# Designing a nanobody against a SpoVG family protein

The target is a SpoVG family protein from Candidatus Saccharibacteria.

Target sequence: MVVSEVNVTPVKPNNGLIAIASVVLDDSIYLNSIAVYTKLDGSYRLLYPTKQVGNKSVGYHYPINRLTSRLIEDAVFKKCSELFEGSSNDRHGKNTPDL

Starting nanobody: EVQLVESGGGLVQPGGSLRLSCAASDYDISTGNDGWYRQAPGKGREFVAAIDEFGDTSYADSVKGRFTISRDNSKNTVYLQMNSLRAEDTAVYYCAALDYSGDVKIYWGQGTQVTVSS

Co-folded model of the target and the binder:
């Protein structure tokens, strides 16, 4: 499986949300609207988009195994590091999620 | 409403140990990212330790090897075992939970004082 065309668009920080991401899988499937959050330790987490249907939360698209989840995470988080950690303004690091 | 209640703080001599507890209500700790921050007088809140939704732990460099985070899902409680305490560990310790269900939000406890003094 090949992950390509990784895009990370920063957003106004809100309860740990810092960006929206998209990727292309196998040059064939576009996955968008992937939320990028900071964790408590300053590392990143992905949340895939869902819709409320009755009492259930139903995913639009998401990896169904850890190997695929890890491949997407590795690609997106590499881009996040380049965007957020390569800035001279971030020399103090992140110790607390942005509230 | 989510509530986090810390306990276990106190006064201890250098080299001593304390165990902090954070009991959660209206929030399942097994599904979130839970942790501890601390704030010394005149300083900002500093990350101490976290355990994520997969059970993976992380620590600030200043506490690695001395502090251990854990959780007990049956008691819905997060623990911080603090060993080999030093004066610079003196702070108010805050439990934090990042709840990824529904509208993602961070919750904070009220804090528990830890004082390390000879």
């Amino acid at each position: 499986m090949v992950v390509s065309e990784v895009n990370v668009t920063p957003v106004k920080p809100n309860n740990g949300l810092i960006a929206i991401a998209s990727v292309v899988l196998d040059d064939s499937i576009y996955l968008n609207s992937i939320a990028v959050y900071t964790k408590l330790d300053g590392s990143y987490r992905l949340l895939y988009p869902t819709k409320q249907v009755g009492n259930k939360s139903v995913g639009y698209h998401y990896p169904i195994n850890r190997l695929t989840s890890r491949l997407i995470e590795d690609a997106v988080f590499k881009k996040c590091s380049e965007l957020f950690e390569g800035s001279s303004n971030d020399r103090h690091g992140k110790n607390t999620p942005d509230l | 409403e989510v509530q986090l209640v810390e306990s276990g703080g106190g006064l201890v001599q250098p080299g001593g140990s304390l165990r902090l507890s954070c009991a959660a209500s209206d929030y399942d700790i097994s599904t979130g990212n839970d942790g501890w921050y601390r704030q010394a007088p005149g300083k900002g809140r500093e990350f101490v330790a976290a355990i994520d939704e997969f059970g993976d732990t992380s620590y600030a460099d200043s506490v690695k090897g001395r502090f251990t985070i854990s959780r007990d899902n049956s008691k819905n409680t997060v623990y911080l075992q603090m060993n080999s305490l030093r004066a610079e560990d003196t702070a108010v310790y805050y439990c934090a939970a990042l709840d990824y269900s529904g509208d993602v939000k961070i919750y904070w406890g009220q804090g528990t004082q830890v004082t390390v003094s000879s």

The site combines target strand residues Y37, T38, K39, R45 and L47 with loop residues N15, L40, D41, T96, P97 and L99. Numbering runs sequentially along each chain and follows no antibody scheme. All structures here are modelled, and all outcomes are computed from them rather than measured. Each design is made from, and compared with, the current lead, initially the starting nanobody.

## CDR3 and the target's strands

Q: What does Y100F + V104G in CDR3 do?

A: It is predicted to weaken binding. In the current lead, binder Y100 rests against target Y37, R45 and L47, and binder V104 against target Y37. The mutations remove a hydroxyl and a small hydrophobic side chain. Either loss could matter, and the design has no reliable pose to tell them apart.

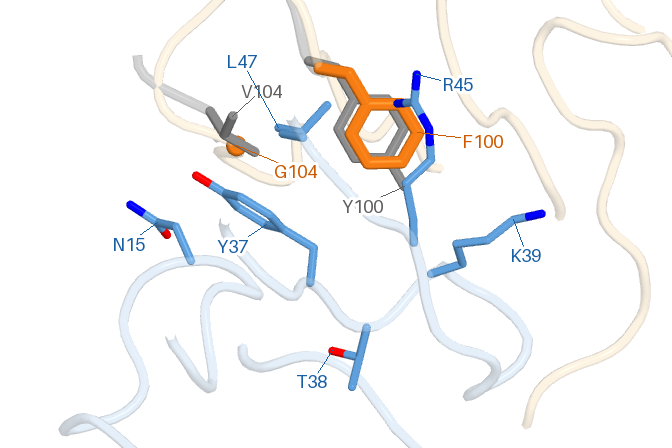
Y100F + V104G, with old side chains in gray, new ones in orange, and target residues including Y37, R45 and L47 in blue. Dashes in these pictures mark polar contacts in a single prediction; the text follows the consensus of the predictions, so the two can differ.

Q: How does V104N fare alone?

A: It comes out behind in the prediction. Asparagine is close to valine in size but polar, so the ring of target Y37 may prefer a hydrophobic neighbor. This is an inference, since the new contacts are uncertain.

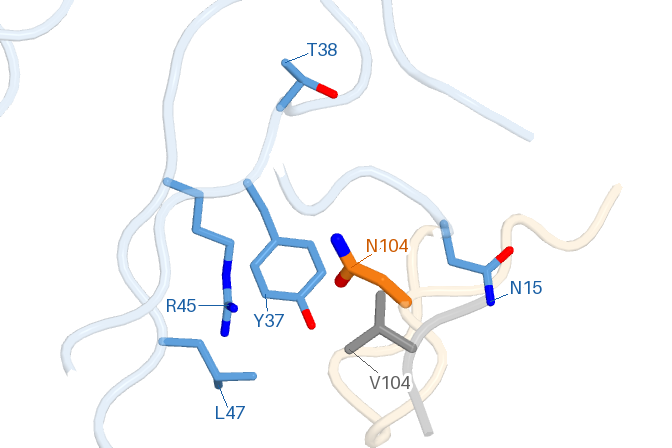
V104N near target N15, Y37 and L47.

## Around target L40

Q: What follows from N33L + A50V, in CDR1 and CDR2?

A: The design is predicted to bind far worse, and cannot be placed with confidence. Binder N33 lies against target L40 and hydrogen-bonds to its backbone, while binder A50 only grazes L40. A leucine side chain cannot make that bond, and valine may crowd the area, but neither effect is isolated.

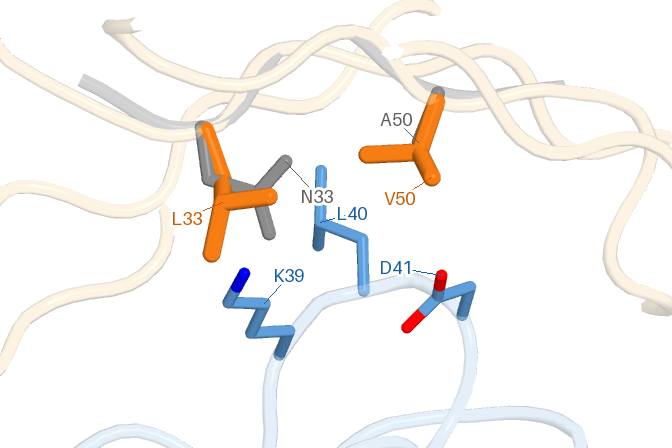
N33L + A50V laid onto the earlier pose, beside target K39, L40 and D41.

Q: What is the effect of L98F + I106L in CDR3?

A: It is expected to enhance affinity, and becomes the current lead. Binder F98 keeps leucine's contacts with target K39 and L40, and its larger ring also reaches N15 and G16. Binder position 106 trades contact with target L40 and P97 for a hydrogen bond from its own backbone to N15. Both mutations engage the N15 loop, so neither can take sole credit.

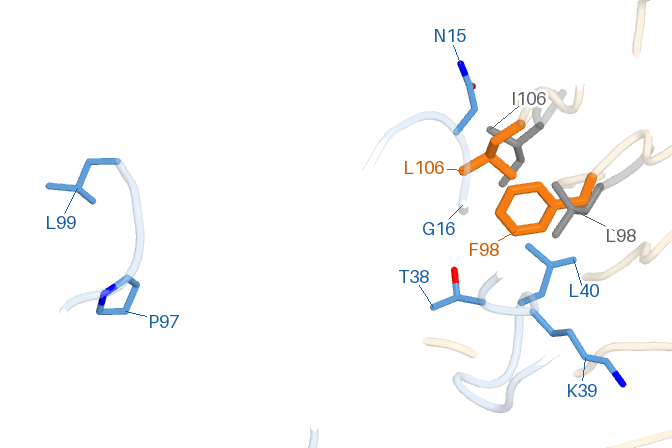
L98F + I106L among target N15, G16, K39, L40 and P97.

## CDR2 and the charged residues

Q: How does E53Q + V104I compare with the current lead?

A: It falls far behind in the prediction, with no dependable pose. Binder E53 forms a salt bridge with target R45, and glutamine keeps its shape without its charge. Isoleucine adds bulk where binder V104 meets target Y37. Lost attraction, crowding or both may be responsible.

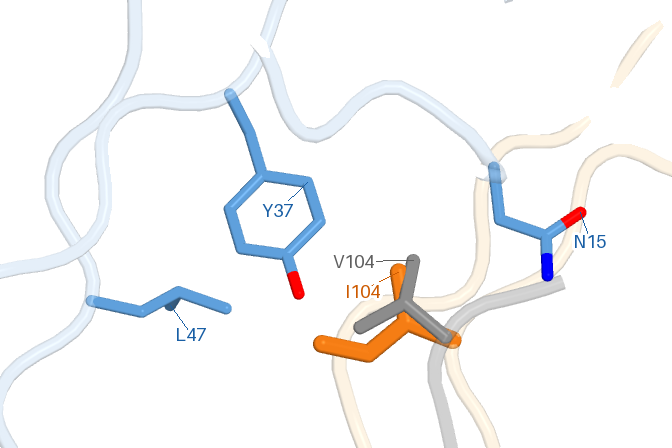
V104I beside target N15, Y37 and L47.

Q: What happens with D52S + S58R?

A: The pair is expected to reduce affinity sharply. Binder D52 makes a salt bridge with target K39, and binder S58 hydrogen-bonds to target D41. Serine at 52 gives up the charge pairing. Arginine could in principle pair with D41, but may be too long for a spot that fits serine. The new arrangement is unresolved.

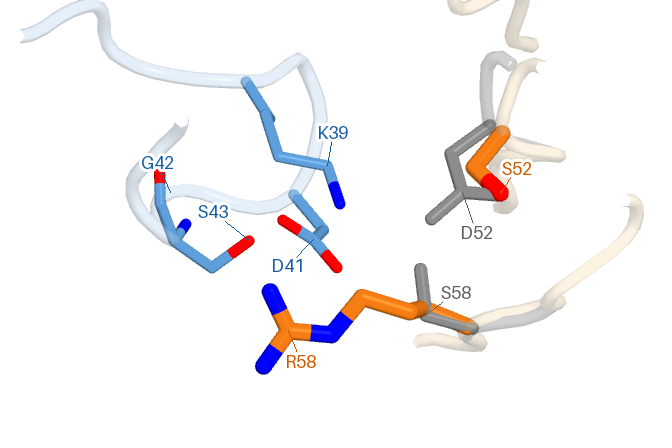
D52S + S58R overlaid on the earlier pose, with target K39, D41, G42 and S43.

## The target's loops and neighboring strands

Q: What does A96V + L106S in CDR3 do?

A: It is predicted to be very harmful. Binder A96 sits against target L40, where valine may not fit. Binder L106 bonds to target N15 through its backbone, which serine could also do, although the leucine side chain may help position it. Without a trustworthy pose, both explanations remain tentative.

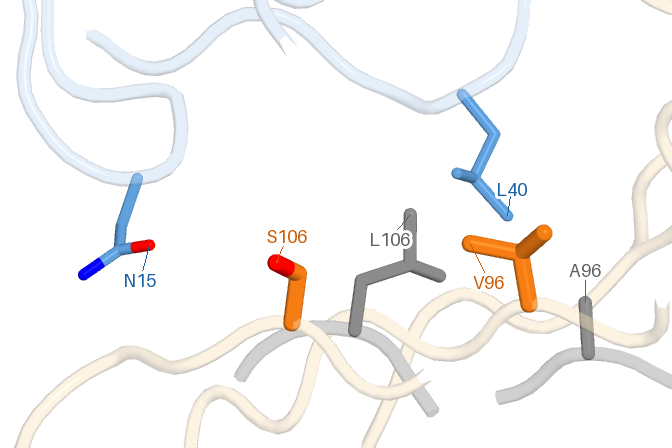
A96V + L106S with target N15 and L40.

Q: Where does D34L + V104H stand?

A: It is predicted to bind much worse, and its placement is uncertain. Binder D34, in CDR1, hardly reaches target L40, so contacts say little about its role. Histidine puts a larger, more polar group where binder V104 meets target Y37, possibly spoiling the fit.

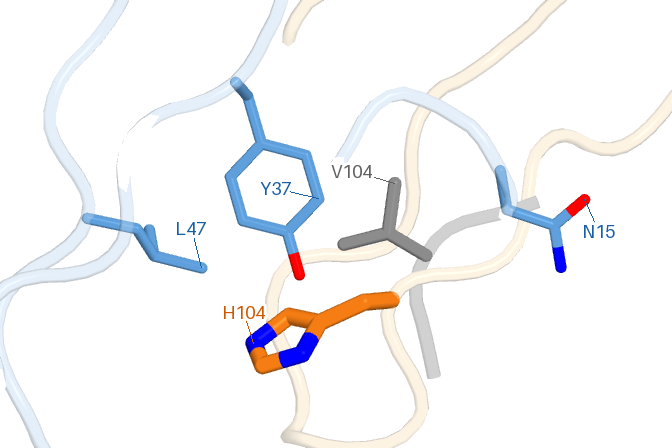
V104H near target N15, Y37 and L47.

Q: And V104I + L106G?

A: This design is predicted to weaken binding greatly, and gives no clear pose. Glycine may loosen the binder backbone that bonds to target N15, while isoleucine may crowd target Y37. V104I again has a partner mutation, so its own effect is unknown.

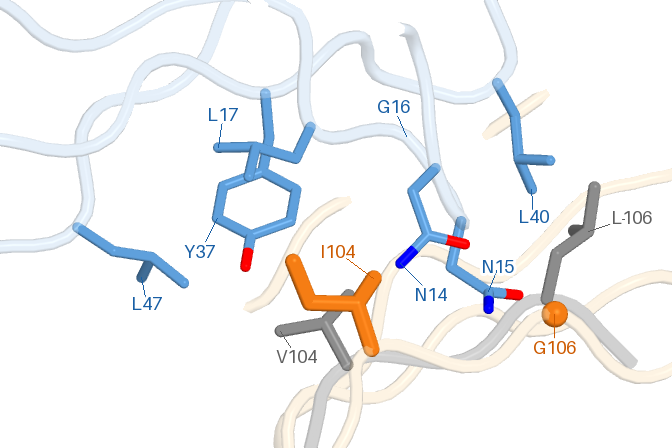
V104I + L106G laid onto the earlier pose, near target N15, Y37 and L40.

Q: What comes of N33S + S58R?

A: It comes out far behind in the prediction. Serine may be too short to reproduce the bond from binder N33 to the target L40 backbone, and arginine again replaces the small partner of target D41. The new contacts cannot be established, and either mutation could account for the result.

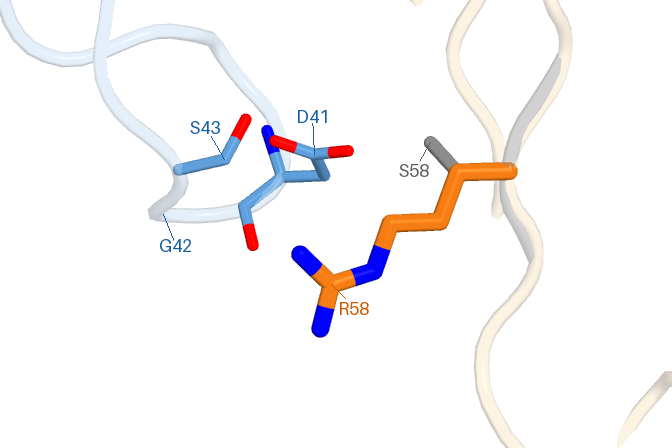
S58R superimposed on the earlier pose, with target D41, G42 and S43.

Q: How does Y100W in CDR3 fare?

A: It is predicted to strengthen binding, and is carried forward. In the current lead, binder Y100 touches target R45 and hydrogen-bonds to the T38 backbone. Tryptophan gives up that bond but spreads across target Y37, K39, R45 and L47. Its broad ring probably suits this surface, where the hydrocarbon stems of lysine and arginine adjoin a tyrosine and a leucine. As the only mutation, it earns the credit.

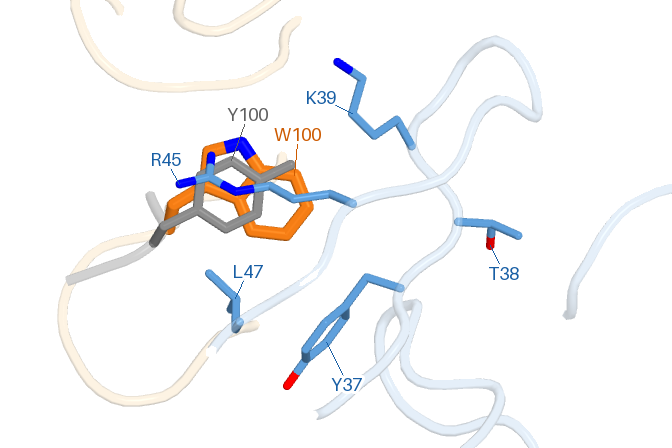
Y100W with target Y37, T38, K39, R45 and L47.

Q: What is the effect of V104K + K105A?

A: It is expected to reduce affinity substantially. The mutations put a charge where binder V104 meets target Y37, and remove the long side chain that lies against target N15. Either could be costly, though no reliable pose shows how.

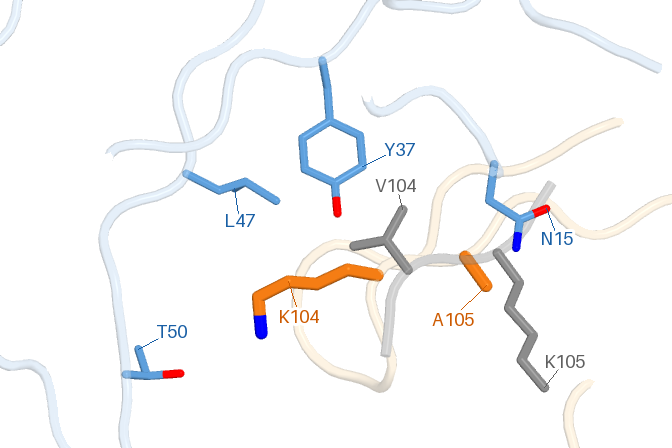
V104K + K105A beside target N15, Y37, L47 and T50.

Q: What about G35K + K105R, in CDR1 and CDR3?

A: The design is predicted to bind far worse, with its position left in doubt. Binder G35 just brushes target L40 and may have no room for lysine. Arginine preserves the charge of binder K105 beside target N15, making G35K the likelier culprit on chemical grounds, though it is not tested alone.

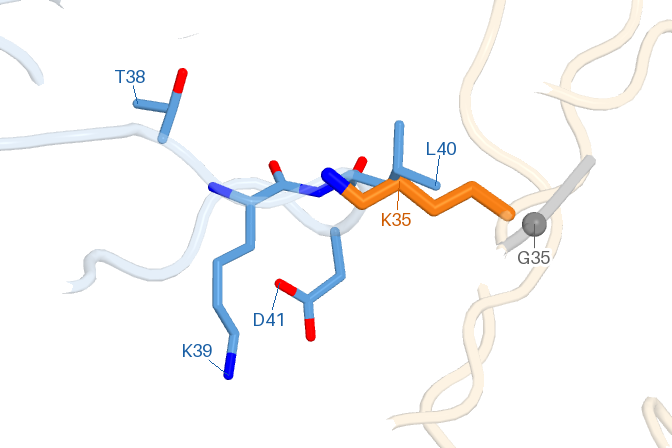
G35K laid onto the earlier pose, near target T38, K39, L40 and D41.

## Around target K39 and R45

Q: What does D56S + F98L, in CDR2 and CDR3, do?

A: It comes out ahead in the prediction and becomes the current lead. Binder position 56 has no consistent target contact before or after. Restoring leucine at binder 98 keeps target K39 and L40 but gives up N15 and G16. The contacts do not explain the gain, though the result suggests that phenylalanine at 98 is dispensable.

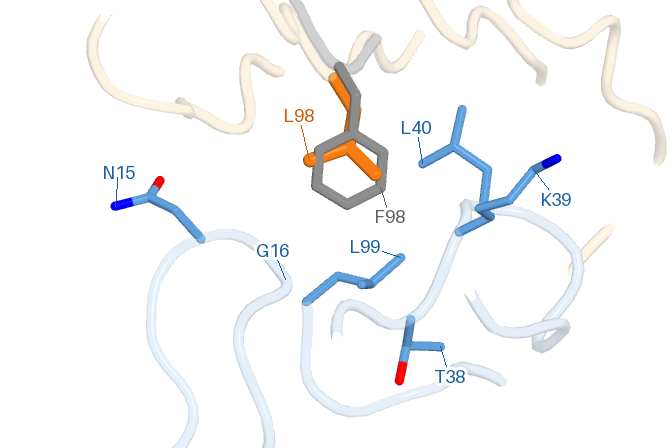
F98L among target N15, G16, K39 and L40.

Q: How does N33D + K105R compare?

A: It is predicted to be harmless but no real help, so the current lead stays. Binder D33 loses asparagine's bond to the target L40 backbone and only skims K39 and L40. Binder 105 grazes target N15 as either lysine or arginine. Elsewhere, the binder's framework R45 gains contact with target L99, while binder E53 stops nestling against target R45. These shifts may offset one another, and the bond at 33 appears not to be essential.

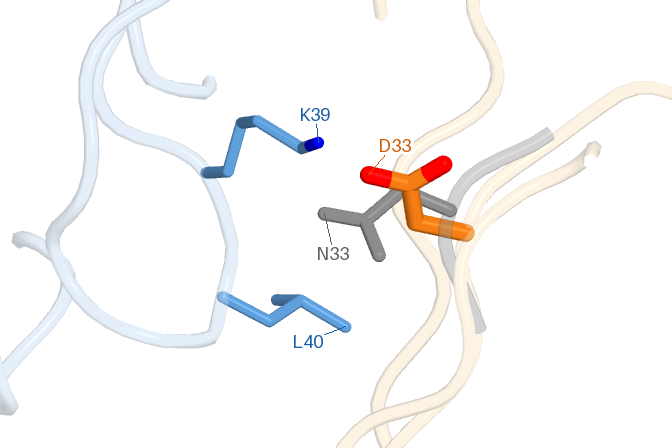
N33D beside target K39 and L40.

Q: What happens with E53L in CDR2?

A: It is predicted to weaken binding severely, and yields no convincing pose. Binder E53 both lies against target R45 and forms a salt bridge with it. Leucine offers hydrophobic surface but no charge, so this single mutation suggests that the charge pairing matters.

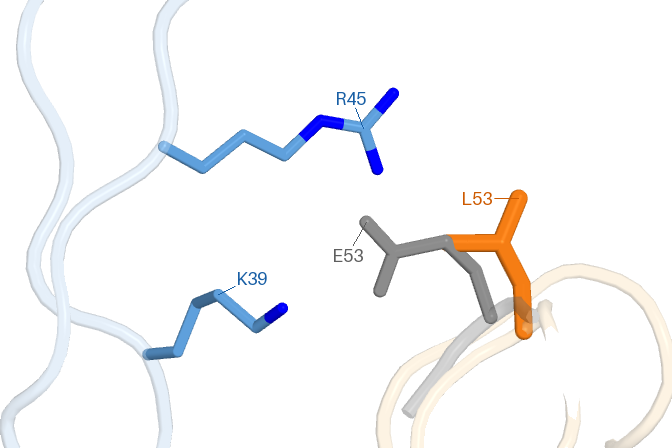
E53L overlaid on the earlier pose, with target K39 and R45.

## The whole interface

The best design carries D56S + Y100W + I106L relative to the start, with leucine restored at 98. It is predicted to bind far better than the starting nanobody, and its interface is modelled with moderate confidence.

Final sequence: EVQLVESGGGLVQPGGSLRLSCAASDYDISTGNDGWYRQAPGKGREFVAAIDEFGSTSYADSVKGRFTISRDNSKNTVYLQMNSLRAEDTAVYYCAALDWSGDVKLYWGQGTQVTVSS

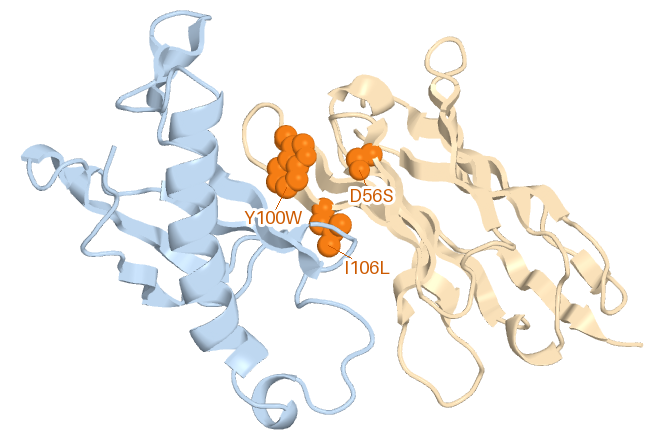
The final complex, with the target pale blue, the binder pale orange, and side chains that differ from the start as orange spheres.

The predictions favor a binder that surrounds target L40, using N33, A96, L98 and its framework Y37 and F47, with binder N33 and Y37 also bonding to the L40 backbone. In CDR2, they favor acidic side chains at 52 and 53 facing target K39 and R45, and a small hydrogen-bonding residue at 58 facing target D41. In CDR3, they favor tryptophan at 100 across the strands, compact, hydrophobic valine at 104 against target Y37, and leucine at 106, which finally contacts target N15 and L99.

The clearest evidence comes from single mutations at binder 53, 100 and 104. The predictions disfavor replacing the acid at 53 with a hydrophobic residue or making 104 polar. Less certainly, because the mutations come in pairs, they also disfavor losing the charge at 52, shrinking 106, or enlarging the small residues at 35, 50, 58 and 96.